# A nanobody against a tetratricopeptide repeat protein

The starting design was a 120-residue nanobody, modelled lying across the helices of a tetratricopeptide repeat protein from Desulfovibrionaceae, possibly a single domain of it. Nothing here was measured: every structure and every effect on binding is a prediction.

Target sequence: MPEVQAIVRYNSEACRAEREGRLDQAMLSLAMALRLAREIDRPLLEAHSKKHMGRIYARAGRPEEAELCFRMALRLRPSGFAGL

Starting nanobody: EVQLVESGGGLVQAGGSLRLSCAASGFTISSGLSTWYRQAPGKEREWVAAIQGNGTTDYADSVKGRFTISRDNSKNTVYLQMNSLKPEDTAVYYCNVLTARMARPIPDYWGQGTQVTVSS

Computed backbone of the complex, before any changes:
Amino acid sequence: MPEVQAIVRYNSEACRAEREGRLDQAMLSLAMALRLAREIDRPLLEAHSKKHMGRIYARAGRPEEAELCFRMALRLRPSGFAGL
Amino acid sequence: EVQLVESGGGLVQAGGSLRLSCAASGFTISSGLSTWYRQAPGKEREWVAAIQGNGTTDYADSVKGRFTISRDNSKNTVYLQMNSLKPEDTAVYYCNVLTARMARPIPDYWGQGTQVTVSS
């Protein structure tokens, strides 16, 4: 699916931008990955991008935004995952 | 005042071409992520194409090879060149821009849409 391939690319670009210290670009790539994952109803991909957004906020000195991202990512895991 | 305005829609014969424009005012699109979506009557909104601040482009399979997204930073405008149009491309086309900021929520701007109608 091309949307899944795009999500993977956006996540990879976010990692590259983060390594280069460009946190606003990393956040932009993750926002698009998150939107696409939500649109194609892929909650595990959505959770992955949201968790990464949380790490970006934490690195940027915004721990309250980071915590909200982490909590939202946990809620996106399927119930069959048994809270793991 | 912040605005995002689509234009260039219209009625075109199958096989024809149109160029959509999405002009932004009140904010800069050069570092943002610009996306075209479309919505046909009775259907869910569909992602079509995207262009990132670094120029990287992505396309839905249904339009790849026929549509080209581009950006002119000097005009603060995103374009969608649509070639080899088919009746199934008939929809309202929407422009969306995510700006590169560390805001929560990340600023998310939408236009009002432009109608594209492709006759057989």

Numbering is sequential along each chain, with no antibody scheme applied. The nanobody's L33, in CDR1, and L98, in CDR3, rested on a hydrophobic patch around target L28 and M32. Further along CDR3, M102 nestled among target L23, D24, M27, I56 and Y57, while N96 and D108 held target R35. CDR2 faced target R9 and Y10. The framework took part too, with W47 against target E3, A6 and L36, and Y37 hydrogen-bonded to target E39.

Each variant was made from, and compared with, the best design up to that point, called the parent sequence.

## Position 58 and the hydrophobic center

The first variant, D58->T with T99->R, was predicted to bind more tightly. In CDR2, threonine gave up the aspartate's salt bridge to target R9 but kept the hydrogen bond to target Y10, so that charge pair appeared dispensable. Position 99 only grazed target L28 before and after. Neither change could be credited alone, and both entered the parent sequence.

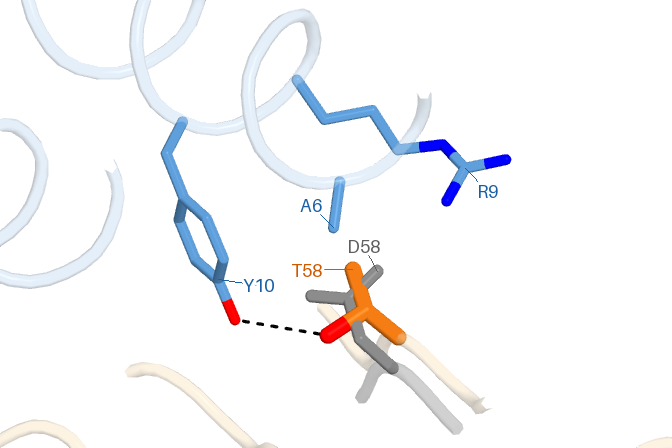
D58->T near target A6, R9 and Y10, with the old side chain gray, the new one orange and target residues blue. Each close-up shows one of several predicted models, with close polar atoms joined by dashes; the discussion ignores those that don't recur across predictions.

With T58->W and I106->W, predicted affinity decreased sharply. T58 had hydrogen-bonded to target Y10, and I106 had leaned on target M27. The variant could not be placed reliably, perhaps because one or both sites lacked room for an indole ring.

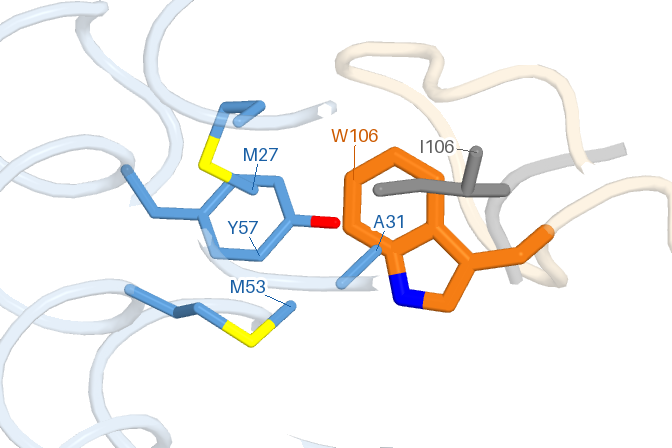
I106->W with target M27, A31, M53 and Y57.

Combining L33->F, Y59->E and L98->Y was predicted to destabilize the complex severely. L33 had packed against target Y10, L28 and M32, and L98 against target A31 and R35, whereas Y59 merely brushed target P2. No dependable binding mode emerged. Rigid rings may have fitted the center less well than leucines, though the added charge could also have mattered.

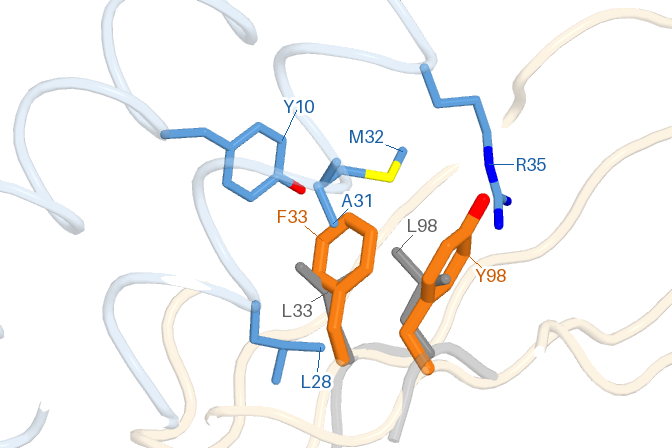
L98->Y and L33->F, laid onto the earlier design's pose, with target Y10, L28, A31, M32 and R35.

## The CDR3 tip

Together, A103->G, R104->L and P105->L were predicted to be harmless, though no improvement. The backbone hydrogen bond at 103 moved from target Y57 to D24. L104 added target Y57 to the arginine's contact with E65, L105 reached target M27, A31 and M53 where proline had no steady partner, and A100 met target D24. These gains may have been offset by lost contacts from L33, Y37 and M102 to target Y10, E39 and M27, respectively. The parent sequence stood.

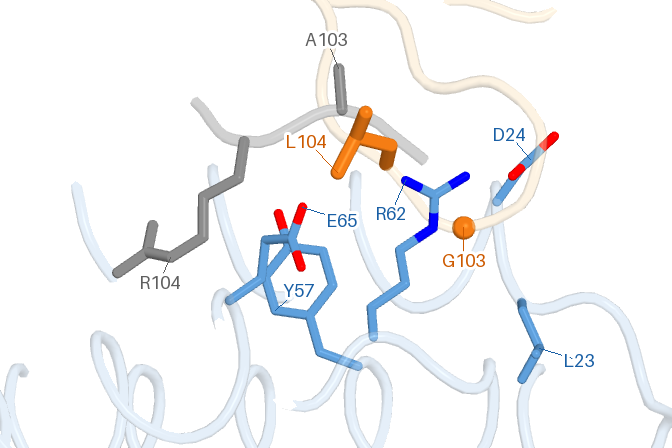
R104->L and A103->G, with the old binder laid onto the new pose, near target L23, D24, Y57, R62 and E65.

Pairing S31->T with R104->L increased predicted affinity. Position 31 still only skimmed target Q25 and L28, but residue 104 traded packing on target E65 for Y57, and A100 settled against target D24. Leucine plausibly suited the tyrosine ring, although its effect was not isolated. Both changes were carried forward.

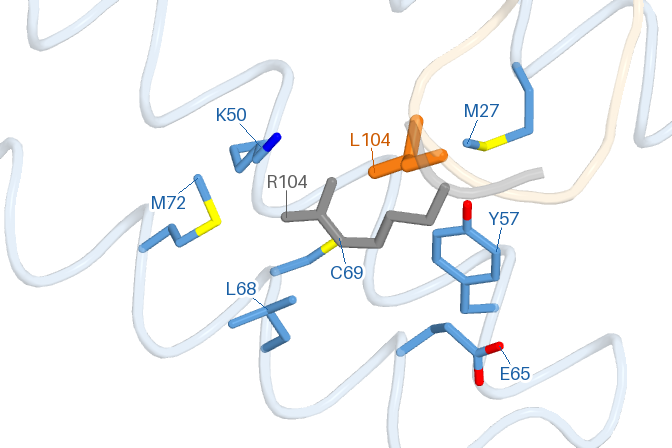
R104->L among target M27, K50, Y57, E65, L68, C69 and M72.

## Small residues in CDR2 and CDR3

The variant with N54->H and A100->M was far inferior by the score. Histidine lost the asparagine's hydrogen bond to target E13 and lay only loosely near target E13, R22 and Q25. Methionine added target L28 to the D24 contact, but W47, T58 and M102 lost packing on target E3, Y10 and L23, respectively. The larger side chains may have unsettled the wider fit.

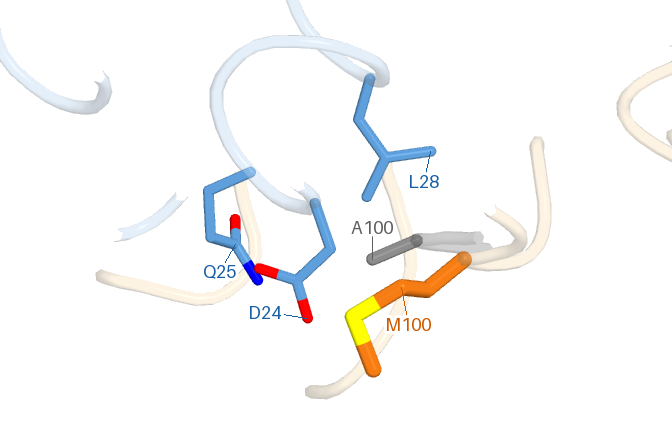
A100->M beside target D24, Q25 and L28.

G53->A with P107->L was predicted to be very harmful. Neither original residue had a steady target contact; A53 just grazed target L28, and L107 found no partner. M102 gained target I56, but Q52 lost its hydrogen bond to target S29, and T58 and A100 lost packing on target Y10 and D24. Glycine and proline strongly influence backbone shape, so the effect may have come through the loops.

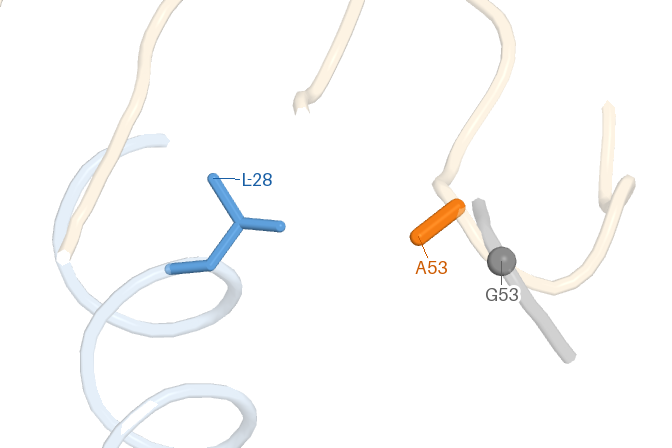
G53->A near target L28.

Predicted affinity fell steeply with N54->S and A103->G. The shorter serine made no hydrogen bond to target E13 and only brushed Q25. Position 103 stayed in slight contact with target Y57 and R62, while T58 and A100 came away from target A6 and D24. Both replacements of N54 had thus lost the E13 bond, suggesting that it mattered, though each had a companion change.

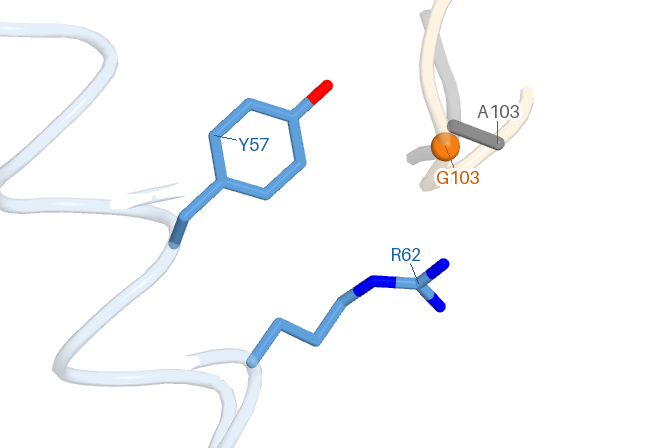
A103->G near target Y57 and R62.

A variant carrying G53->A and A103->G was predicted to bind more weakly. A53 made only glancing contact with target Q25. G103 gained a backbone hydrogen bond to target Y57 and L104 picked up target E65, but T58 again lost packing on target Y10. That loss accompanied both G53->A variants, hinting that the added methyl group disturbed CDR2.

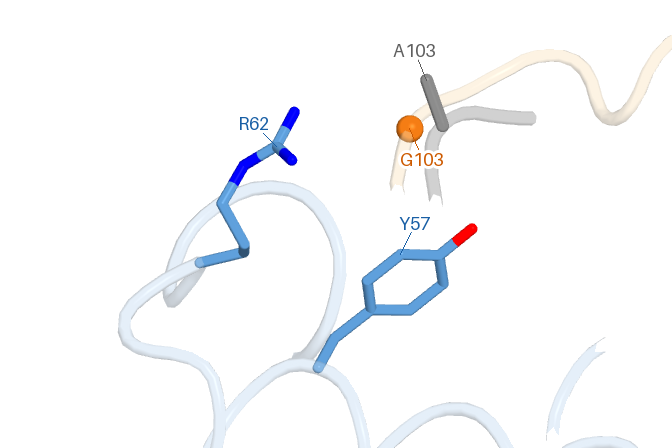
A103->G alongside target Y57 and R62.

T56->S with A103->G was predicted to destabilize the complex. Serine kept the hydrogen bond to target E13 but, lacking threonine's methyl group, no longer packed on target R9 and E13. G103 again bonded through its backbone to target Y57, and L104 gained target E65. Lost packing or a more flexible CDR3 may have outweighed those gains.

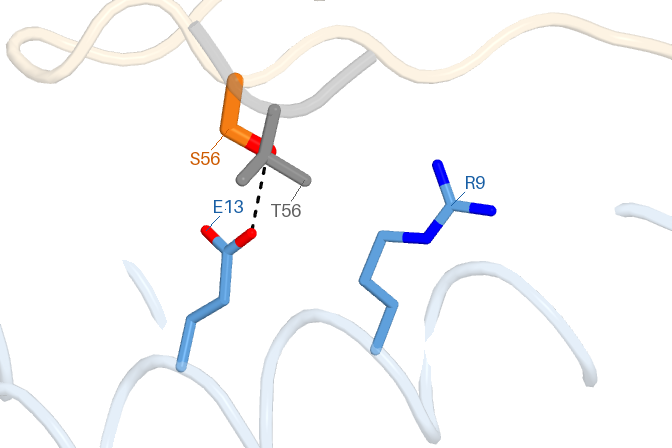
T56->S with target R9 and E13.

## The CDR1 flank and the anchoring side chains

Introducing G32->S and T58->R was predicted to be strongly harmful. G32 had lain lightly against target L28, while T58 had packed on target A6 and Y10 and hydrogen-bonded to Y10. The variant's position on the target was uncertain. Like tryptophan, arginine may have been too large at 58, and it would also have brought positive charge near target R9.

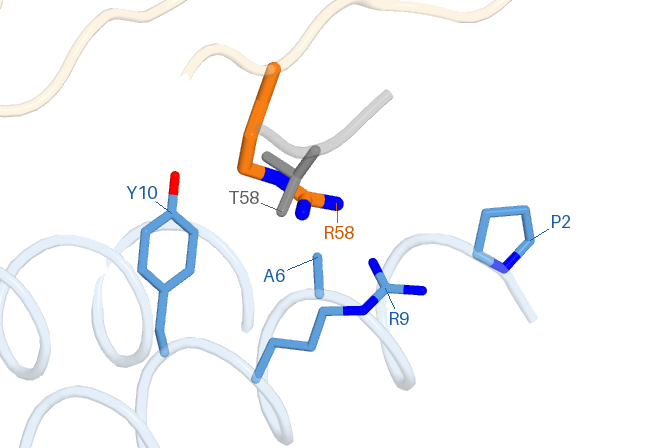
T58->R with target P2, A6, R9 and Y10.

G32->L with A100->D was predicted to bind much more weakly. The nanobody adopted a different pose, in which neither new residue had a steady target contact. G32 had been close to target L28 and A100 had rested on target D24, so crowding at the first site or repulsion between aspartates at the second could have been responsible.

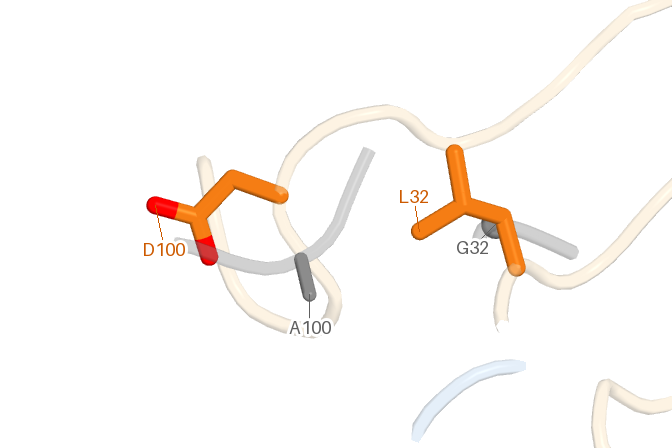
A100->D and G32->L, with the old binder laid onto the new pose and no target residue near enough to draw.

A large drop in predicted affinity followed R99->S and M102->F. R99 had hardly touched target L28, but M102 had packed among target L23, D24, M27 and Y57, with a backbone hydrogen bond to Y57. No trustworthy pose was found. A flexible methionine may have followed the shape of this pocket better than a flat ring could.

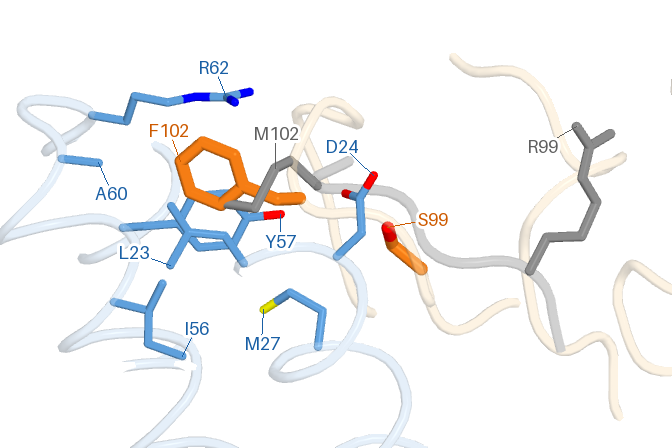
M102->F and R99->S with target L23, D24, M27, I56, Y57, A60 and R62.

The pair Q52->R and I106->Y was far inferior by the score. Q52 had hydrogen-bonded to target S29; in the altered pose, R52 instead formed salt bridges with target E64 and E67, close to the like-charged target R71. Y106 only grazed target A31, where isoleucine had packed on M27. The new salt bridges apparently could not make up for leaving the original arrangement.

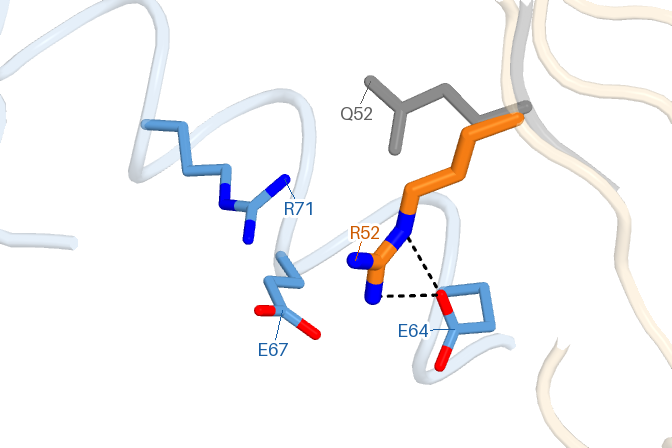
Q52->R, with the old binder laid onto the new pose, near target E64, E67 and R71.

T35->W with M102->Y was predicted to destabilize the complex greatly. T35 had been in light contact with target M32, and M102 had filled the pocket by target M27 and Y57. The model gave no reliable placement. This echoed the phenylalanine result at 102, although tryptophan might equally have crowded the center.

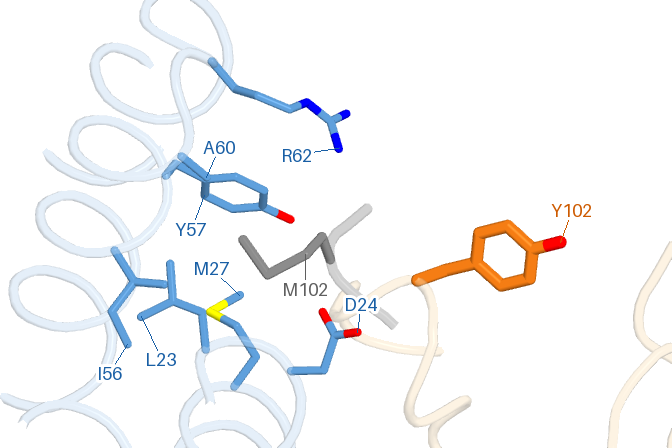
M102->Y with target L23, D24, M27, I56, Y57, A60 and R62.

## Around the target's R35 and R9

With T35->Q and D108->E, the nanobody was predicted to bind more weakly. Q35 packed on target M32, which threonine had only brushed, and E108 preserved the salt bridge to target R35. However, L33 lost target Y10, and Y37 lost both its packing and its hydrogen bond to target E39. The longer side chains may have nudged those neighbors out of place.

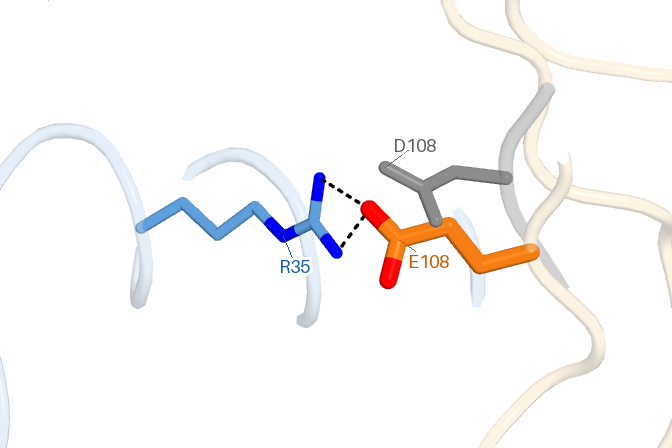
D108->E beside target R35.

T56->Y and L104->T left predicted affinity about unchanged, and were not kept. Tyrosine packed on target Y10 and E13, giving up threonine's R9 contact and E13 hydrogen bond. T104 replaced packing on target Y57 with a hydrogen bond to it. T58 and A100 lost target A6 and D24, and the nanobody's K64 came near the like-charged target R9. Both sites seemed to accept varied chemistry, unless opposing effects cancelled.

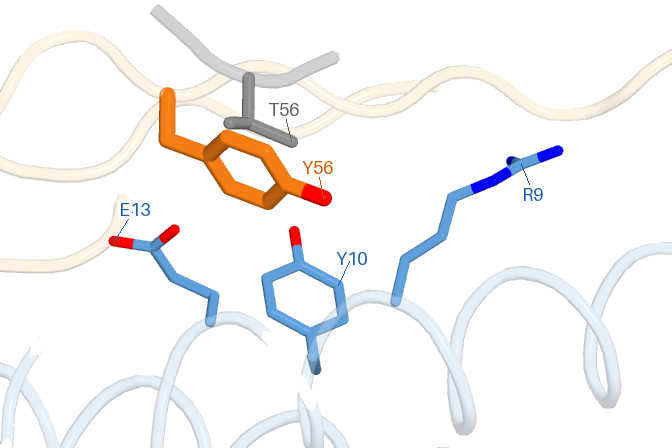
T56->Y with target R9, Y10 and E13.

The combination T56->N, T57->D and L98->M was predicted to stabilize the complex. N56 left target E13 and hydrogen-bonded to R9 while still packing on it. D57 kept the backbone hydrogen bond to target R9, and its negative charge may have suited that neighborhood. M98 retained target L28, M32 and R35 and added A31, perhaps because an unbranched chain could adapt to the surface. Elsewhere, W47 exchanged target A6 for M32, D61 gained a backbone hydrogen bond to target E3, and L104 gained target E65. All three changes were kept, their separate contributions unknown.

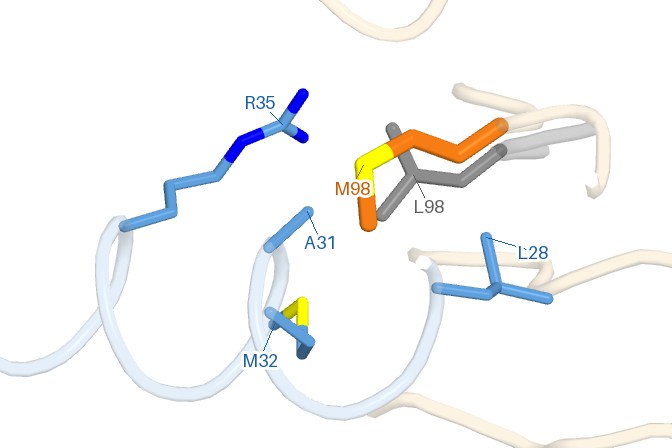
L98->M with target L28, A31, M32 and R35.

## The resulting design

That variant was the best overall, far superior to the start by the score and with a confidently predicted interface. It carried S31->T, T56->N, T57->D, D58->T, L98->M, T99->R and R104->L.

Final nanobody: EVQLVESGGGLVQAGGSLRLSCAASGFTISTGLSTWYRQAPGKEREWVAAIQGNGNDTYADSVKGRFTISRDNSKNTVYLQMNSLKPEDTAVYYCNVMRARMALPIPDYWGQGTQVTVSS

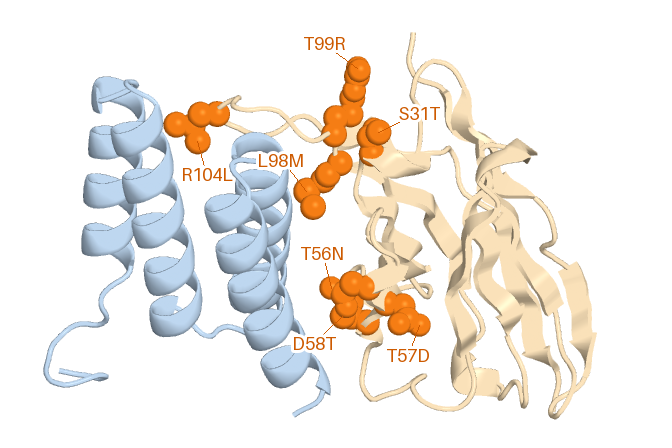
The final complex, with the target pale blue, the nanobody pale orange and side chains that differ from the start as orange spheres.

## What the target wants from a binder

The predictions favored nonaromatic hydrophobic side chains along the center and CDR3: L33 and M98 over target L28 and M32, M102 among target L23, M27 and Y57, I106 on target M27 and A31, and L104 by target Y57, L68 and C69. Framework W47 extended this packing to target L36.

Around that core, they favored compact polar residues: T58 at target Y10, N56 and the D57 backbone at target R9, N54 at target E13, and Q52 at target S29. N96 and D108 held target R35, while Y37 hydrogen-bonded to both R35 and E39 of the target.

The predictions disfavored aromatic rings at 33, 35, 98, 102 and 106, large side chains at 58, anything replacing the glycines at 32 and 53, and bulk or negative charge at 100. Glycine at 103 never appeared in an improved variant. Because changes always came in groups, these are patterns and not isolated effects, but extra local contacts repeatedly failed to raise predicted affinity when established contacts elsewhere were lost.